Scientist: What surface does this 64-residue minibinder cover on its target, a cyclophilin-like domain-containing protein from Nocardiaceae?

The target sequence is: MRPMITGPVVLATAVTAVAGLTACASTTDSAANSSPPASPTTQPATSQPGQEGPFTQIRLRIGASEATARLYDNATARDFASLIPVTITLHDLGGREKAGPLPRELADDQGQSNYRAGQLGYWEPSNDLAIYYRNDGFTIPDPGIVMIGEIDTGLDAITDADGNATLTITAA

The starting binder is: NKEESEVRYLKNMMSKILKWALKNGYLTEENFNELMEKLGKVETIEQYEKIAKEMQKLIKKGKQ

Predicted structure:
């Protein structure tokens, strides 16, 4: 059986990984000193969506279930946090994610084509929040997705949600 | 039907990519309209893949 899920491998070529896929040229932007003595008070971190410094915990309520997540320390994630509390409608897409449009565009950044189950991302073309719950080898086409966070507990609430479910996101 | 829902997903995703590419100047209006028309006729993953290849080529050229 060759489910043409690998057919979007064509989209992997569209990734033109060539151009931007390996643009993990970001360095650890946090200086050891992280001293902002002369700097402006608010310097957005434009580094890679990082493992470092998850600051905002969020609560996701969907149906009768709840999940928790943490947001990464990047400009897109901070812009997303500024929407909270927010309610959106999720749809199951491709058996790998639940996604739905946000009420406004967010600050964008370099997108990526790969993902892990449990990650939250922002997809600029349709202004969507996406929450991945299964990685089946699908490659996200250009412009890719900006990862903004990940689920800590309760991923099954996302996986098991109905195909047209209301998601409410609040600060933890 | 799994293939039908996957084709629907892929068509919806590509439609959004095409609109994004037009907005950012990576496609001409002519190319956008041609690709949208072809996309509307897609019923199989193979047909989708052909159009995705054409789209990729045009967007790559438009970004240069």
């Amino acid at each position: 059986m060759r489910p043409m899920i690998t057919g979007p491998v064509v989209l992997a070529t569209a990734v033109t990984a060539v151009a931007g896929l390996t643009a993990c040229a970001s360095t650890t932007d946090s200086a050891a000193n992280s001293s902002p003595p002369a700097s402006p008070t608010t310097q957005p971190a434009t580094s890679q969506p990082g493992q470092e410094g998850p600051f905002t915990q969020i609560r996701l309520r969907i149906g009768a279930s709840e999940a928790t997540a943490r947001l990464y320390d990047n400009a897109t994630a901070r812009d997303f946090a500024s929407l909270i509390p927010v309610t959106i409608t999720l749809h199951d897409l491709g058996g790998r994610e639940k996604a739905g449009p946000l009420p406004r565009e967010l600050a964008d950044d370099q997108g990526q084509s790969n993902y892990r189950a449990g990650q939250l991302g922002y997809w600029e073309p349709s202004n969507d929040l996406a929450i991945y719950y299964r990685n089946d080898g699908f490659t996200i086409p250009d412009p890719g997705i900006v990862m903004i966070g990940e689920i800590d507990t309760g991923l099954d609430a996302i996986t098991d949600a109905d195909g047209n479910a209301t998601l409410t996101i609040t600060a933890a | 039907n799994k293939e039908e829902s996957e084709v629907r997903y892929l068509k919806n995703m590509m439609s959004k990519i095409l609109k994004w590419a037009l907005k950012n100047g990576y496609l001409t209006e002519e190319n956008f309209n041609e690709l949208m028309e072809k996309l509307g006729k897609v019923e199989t993953i193979e047909q989708y893949e052909k159009i995705a290849k054409e789209m990729q080529k045009l967007i790559k050229k438009g970004k240069q």

Colleague: It covers strands and loops where aromatic rings and prolines lie among charged side chains. Every structure and outcome here is computed, not measured. On the binder's first helix, Y9, M13, I17 and W20 rest against a patch that includes target W123, P125, F138, P141 and P143, while binder E6, K16 and K23 form salt bridges.

Scientist: Does putting I17K and Y48E into the binder leave binding intact?

Colleague: No, it impairs predicted binding. Binder I17 sits against target W123 and P141, while Y48, on the binder's third helix, has no stable contact. This candidate cannot be placed reliably. Burying a charge among those rings is plausibly costly, but either replacement could be responsible.

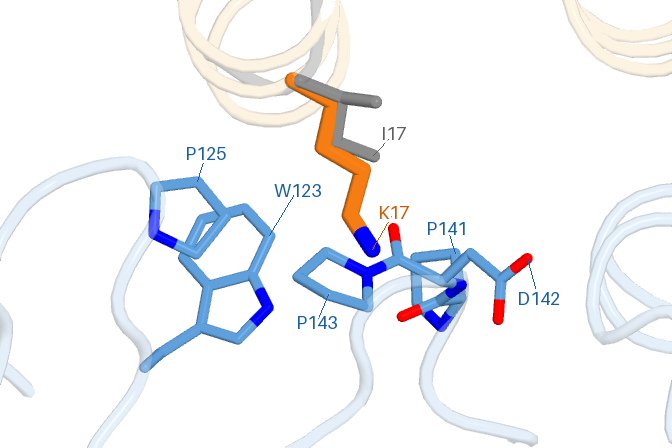
I17K is overlaid on the earlier pose, with the old side chain gray, the new one orange, and target residues, including W123 and P141, blue. Each close-up shows one of several predicted models, with close polar atoms joined by dashes; the text counts only contacts that most of the models share.

Scientist: Should I expect W20I with E49M to change binding?

Colleague: Yes, for the worse, by prediction. Binder W20 spreads over target E124, P125 and P143, whereas third-helix E49 has no steady partner. The new pose is uncertain, but isoleucine probably cannot cover prolines as a broad aromatic ring does.

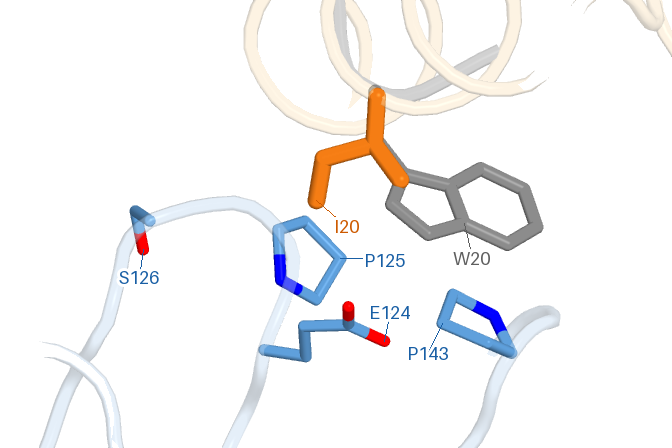
W20I is overlaid on the earlier pose beside target E124, P125 and P143.

Scientist: Imagine the starting binder with only K16H and N24K. How would its affinity compare?

Colleague: Its predicted affinity is far higher, making it the current lead. On the first helix, H16 keeps target S126 but trades lysine's contact with target W123 and salt bridge to D128 for packing on P125. Binder K24 pairs with target E124, where asparagine had no steady contact. The pose shifts, and binder M13 leaves target W123. The new charge pair and ring packing may both help.

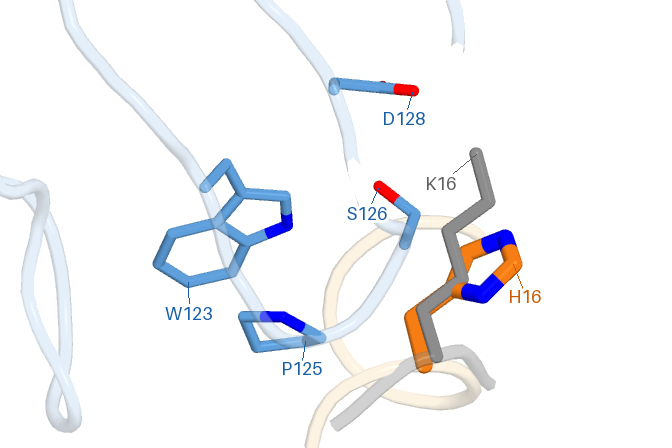
K16H is shown with target W123, P125, S126 and D128.

Scientist: If we add S5E, do we lose affinity?

Colleague: No, we are predicted to gain it, so E5 is carried forward. Neither side chain at this first-helix position holds onto the target, so the contacts do not explain the gain.

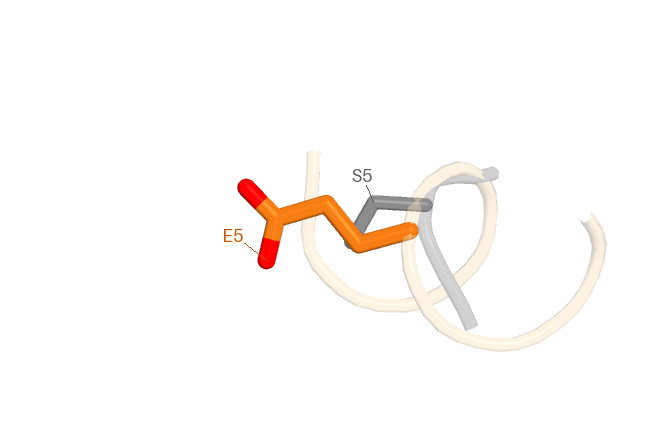
S5E is shown with no target residue near enough to draw.

Scientist: Does binding get worse or better with L10V and I51D?

Colleague: Better, the prediction says, and both join the current lead. On the first helix, L10 rests on target F138, which V10 only grazes. Third-helix position 51 has no steady contact either way. Elsewhere, binder Y9 gains packing on target R96, binder M13 regains target W123, and binder Q56 hydrogen-bonds to the backbone of target D142. The benefit may therefore be indirect.

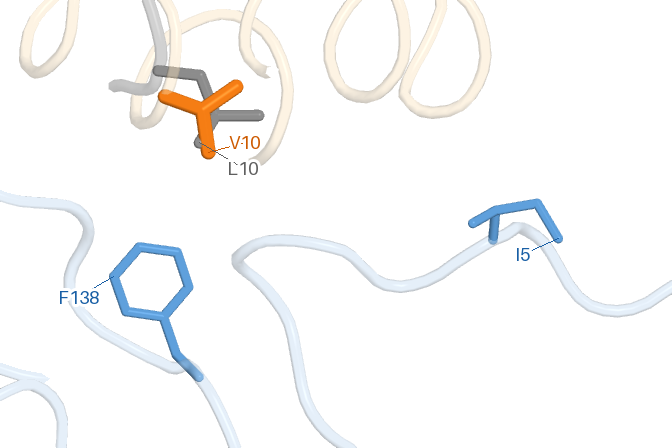
L10V is shown with target I5 and F138.

Scientist: Can a candidate with I45K and D51L out-bind the current lead?

Colleague: No, it is predicted to fall far short. On the third helix, position 45 goes from brushing target M4 to brushing target V9, and position 51 still has no partner. The pose shifts and binder Y9 loses target R96, which seems only a partial explanation.

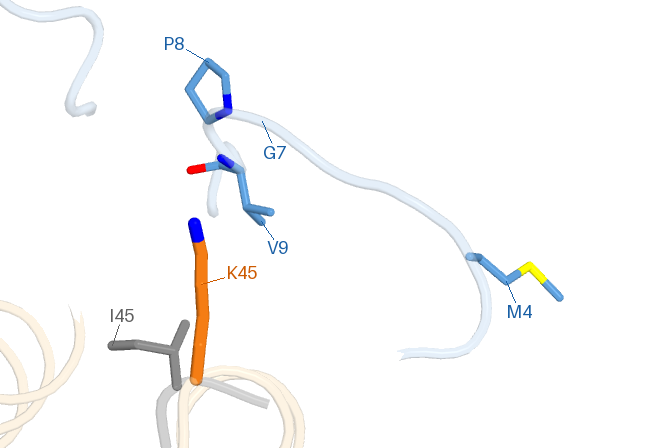
I45K is shown with target M4, G7, P8 and V9.

Scientist: Does H16K with I45K leave binding intact?

Colleague: Yes, predicted binding is essentially untouched, and the current lead stays. In a shifted pose, binder K16 lies against target W123 and S126 instead of P125 and S126, and binder K45 loses the light touch on target M4. Unless these replacements offset each other, this points to N24K in the earlier gain and D51L in the preceding loss.

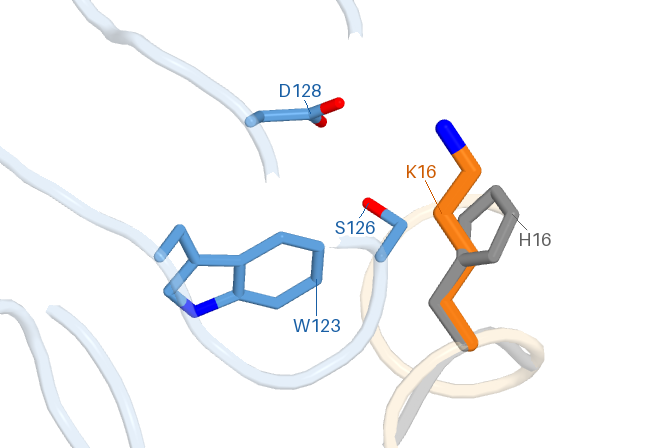
H16K is shown near target W123, S126 and D128, with the old binder overlaid on the new pose.

Scientist: Should I expect Q56K to preserve binding or change it?

Colleague: Expect a change for the worse. Third-helix Q56 hydrogen-bonds to the backbone of target D142, while lysine merely skims target P141. The pose shifts, and binder Y9 loses its hydrogen bond to target E97. A positive charge apparently cannot stand in for the amide, even near an aspartate.

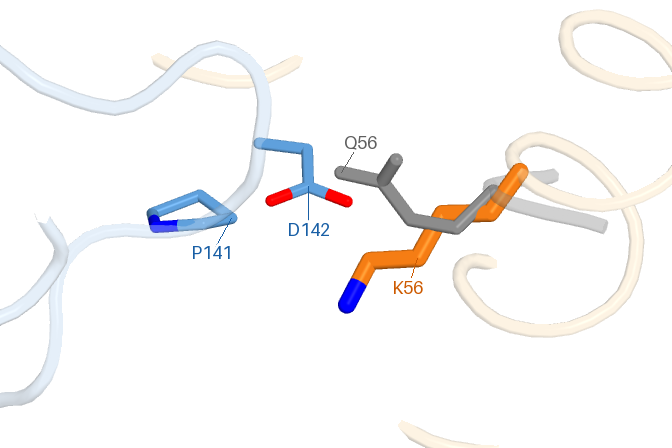
Q56K is shown with target P141 and D142.

Scientist: Suppose the only difference is E46D. How does affinity compare?

Colleague: Computed affinity is roughly unchanged, and the current lead keeps E46. The pose shifts, but neither acid at this third-helix position engages the target steadily, which may be why shortening it matters little.

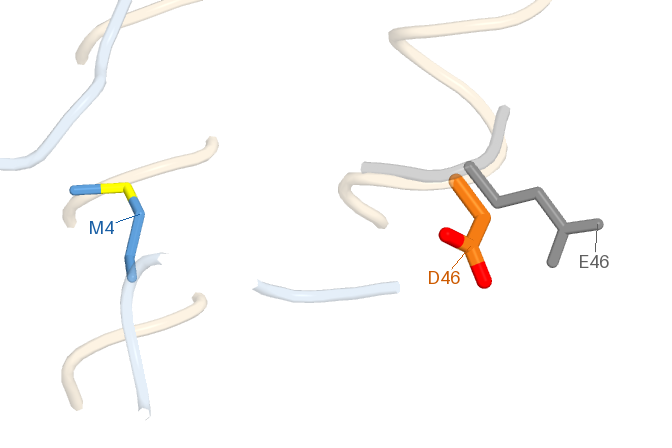
E46D is shown with target M4.

Scientist: If we make E49L and Q56Y, do we lose affinity?

Colleague: Yes, predicted affinity falls sharply. In the current lead, binder E49 brushes target M4, I5 and T6, and binder Q56 holds the backbone of target D142. No dependable pose emerges for the candidate. Tyrosine may be too bulky to reproduce that bond, though E49L could contribute.

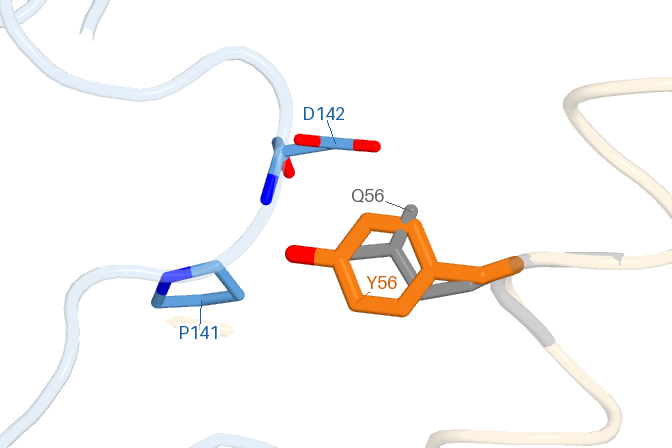
Q56Y is overlaid on the earlier pose beside target P141 and D142.

Scientist: Is binding worse or better with E6Q and Y9V?

Colleague: Far worse, as modelled. On the first helix, E6 forms a salt bridge with target R96, and Y9 nestles against target L93, G94, R96 and F138 while hydrogen-bonding to E97. Neither replacement keeps a steady contact. The pose shifts, and binder M13 loses target W123, F138 and P141. Removing both charge and ring probably unseats this stretch of helix.

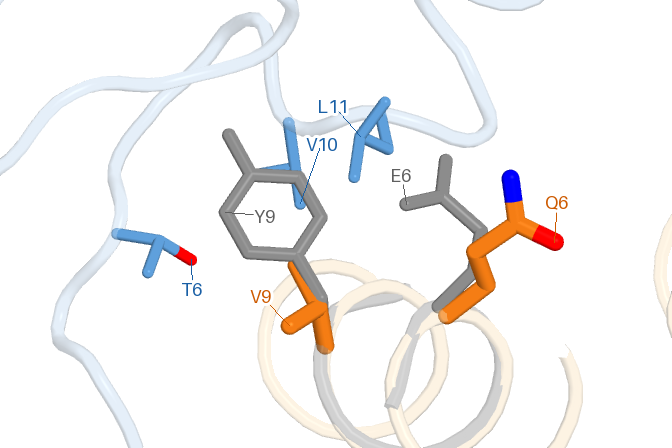
Y9V and E6Q are shown near target T6, V10 and L11, with the old binder overlaid on the new pose.

Scientist: Can E6Y with E49Q out-bind the current lead?

Colleague: No, its predicted binding is much weaker. Binder Y6 gives up the bridge to target R96 and only grazes F138, while binder Q49 loses the faint contacts with target M4, I5 and T6. In the shifted pose, binder Y9 gains a hydrogen bond to target R96 but loses its packing on G94 and R96 and its bond to E97. Binder K24 gains a bridge to target D108, yet the new contacts apparently do not compensate.

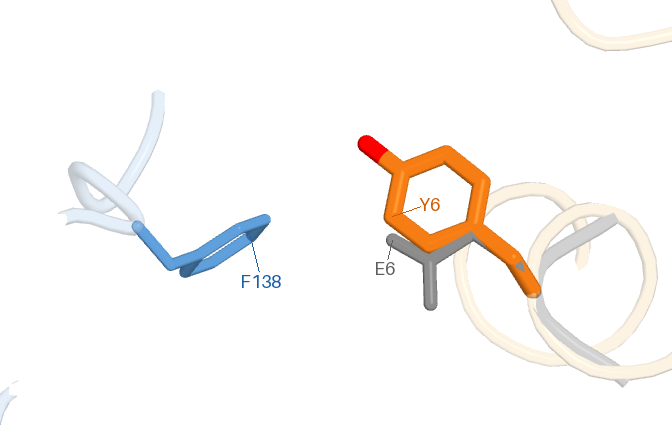
E6Y is shown near target F138, with the old binder overlaid on the new pose.

Scientist: Picture the current lead with I17Y and E46V. Where does its affinity stand?

Colleague: Much lower, by prediction. Binder I17 fits against target W123, P141 and P143. Tyrosine instead meets target W123 and P125 and hydrogen-bonds to the D142 backbone, in a different pose. Binder position 46 still has no steady contact. The larger ring may not fit the original arrangement, although its effect is not isolated.

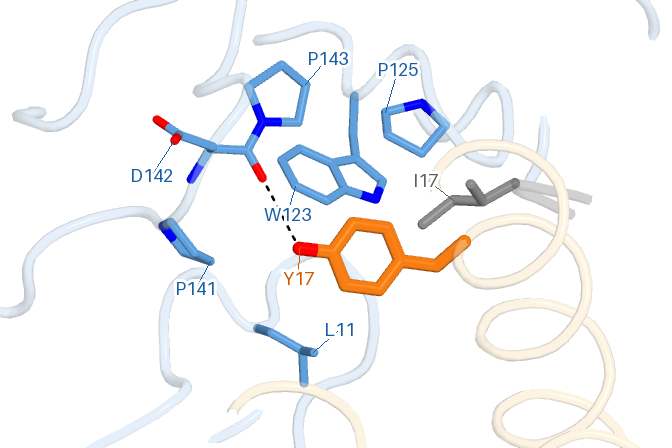
I17Y is shown with target residues including W123, P125, P141, D142 and P143.

Scientist: Do K23M and Y48F cost us affinity?

Colleague: Yes, modelled affinity falls. Methionine removes the salt bridge from first-helix K23 to target E105, and the pose shifts. Neither ring at binder position 48 makes a lasting contact, so the lost charge pair is the likelier cause.

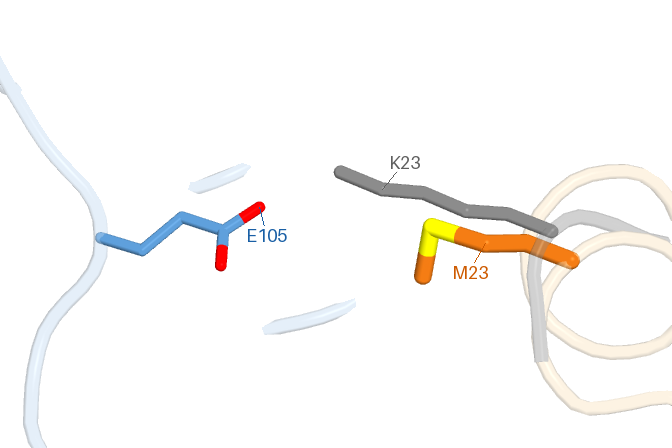
K23M is shown with target E105.

Scientist: Which way does binding go with E6N and V10F?

Colleague: It is expected to get far worse. Binder N6 loses the bridge to target R96, and binder F10, despite its size, loses even valine's light touch on target F138. As the pose shifts, binder Y9 comes off target G94 and R96, and binder M13 off target W123. Lost charge, added bulk or both could be responsible.

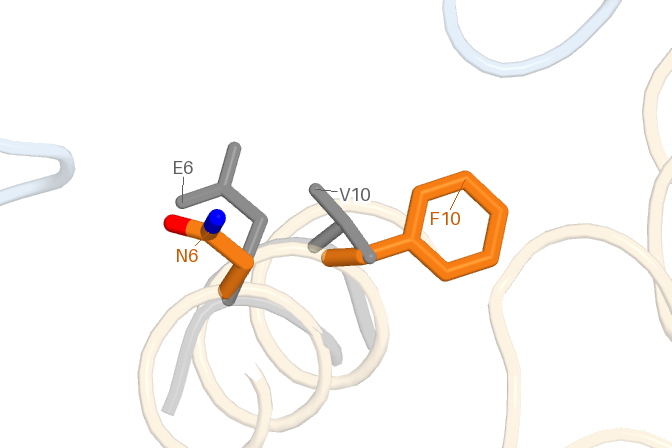
E6N and V10F are shown with the old binder overlaid on the new pose and no target residue near enough to draw.

Scientist: Can E6R with I45V bind more tightly than the current lead?

Colleague: No, it falls short in the prediction. Binder R6 loses the pairing with target R96, as expected of two positive side chains, and binder V45 no longer brushes target M4. Binder Y9 also loses target R96 and E97, and binder M13 loses target W123. The missing acid is again a plausible cause.

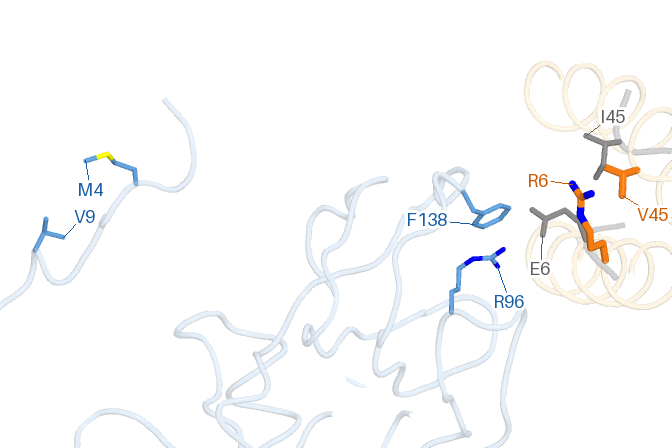
E6R and I45V are shown with target M4, V9, R96 and F138.

Scientist: Does Q56E leave binding intact?

Colleague: No, it severely impairs predicted binding. Binder E56 keeps the backbone hydrogen bond to target D142 and presses against that residue in a shifted pose. This brings two negative charges together, and their repulsion probably outweighs the bond.

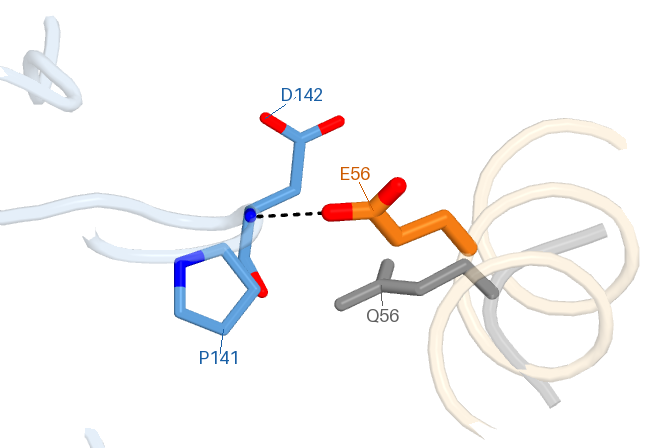
Q56E is shown with target P141 and D142.

Scientist: Which candidate ranks best overall?

Colleague: The one carrying S5E, L10V, K16H, N24K and I51D. It is predicted to bind far better than the start, and its interface is modelled with confidence.

Its sequence is: NKEEEEVRYVKNMMSHILKWALKKGYLTEENFNELMEKLGKVETIEQYEKDAKEMQKLIKKGKQ

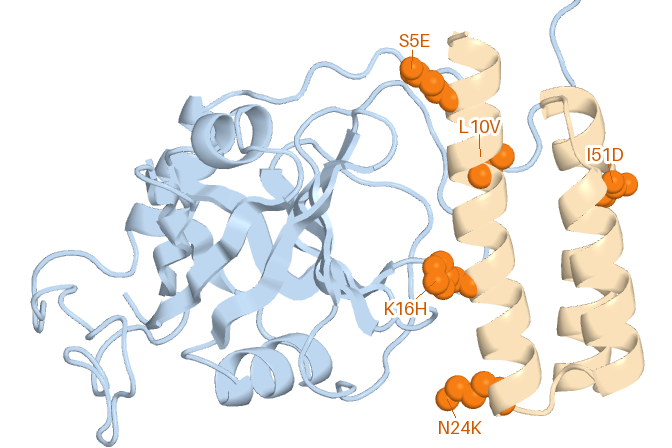
The whole complex is shown with the target pale blue, the binder pale orange, and side chains that differ from the start as orange spheres.

Scientist: What does this target want from a binder?

Colleague: The predictions favor a first helix with a nonpolar face: tyrosine at 9 against target L93, R96 and F138, methionine at 13 and isoleucine at 17 against target W123 and P141, and tryptophan at 20 over target P125 and P143. Around it they favor complementary charges, with an acid at 6 for target R96 and lysines at 23 and 24 for target E105 and E124. Binder position 16 seems to accept histidine or lysine. On the third helix, neutral glutamine at 56 suits the backbone of target D142. Binder E5, and V10 together with D51, are favored despite little direct contact.

The predictions argue against removing the acid at binder position 6, shrinking the rings at 9 or 20, putting charge or extra bulk at 17, or neutralizing 23, though these lessons come from paired replacements. The clearest warning, from single replacements, is against a charge at 56, especially a negative one beside target D142.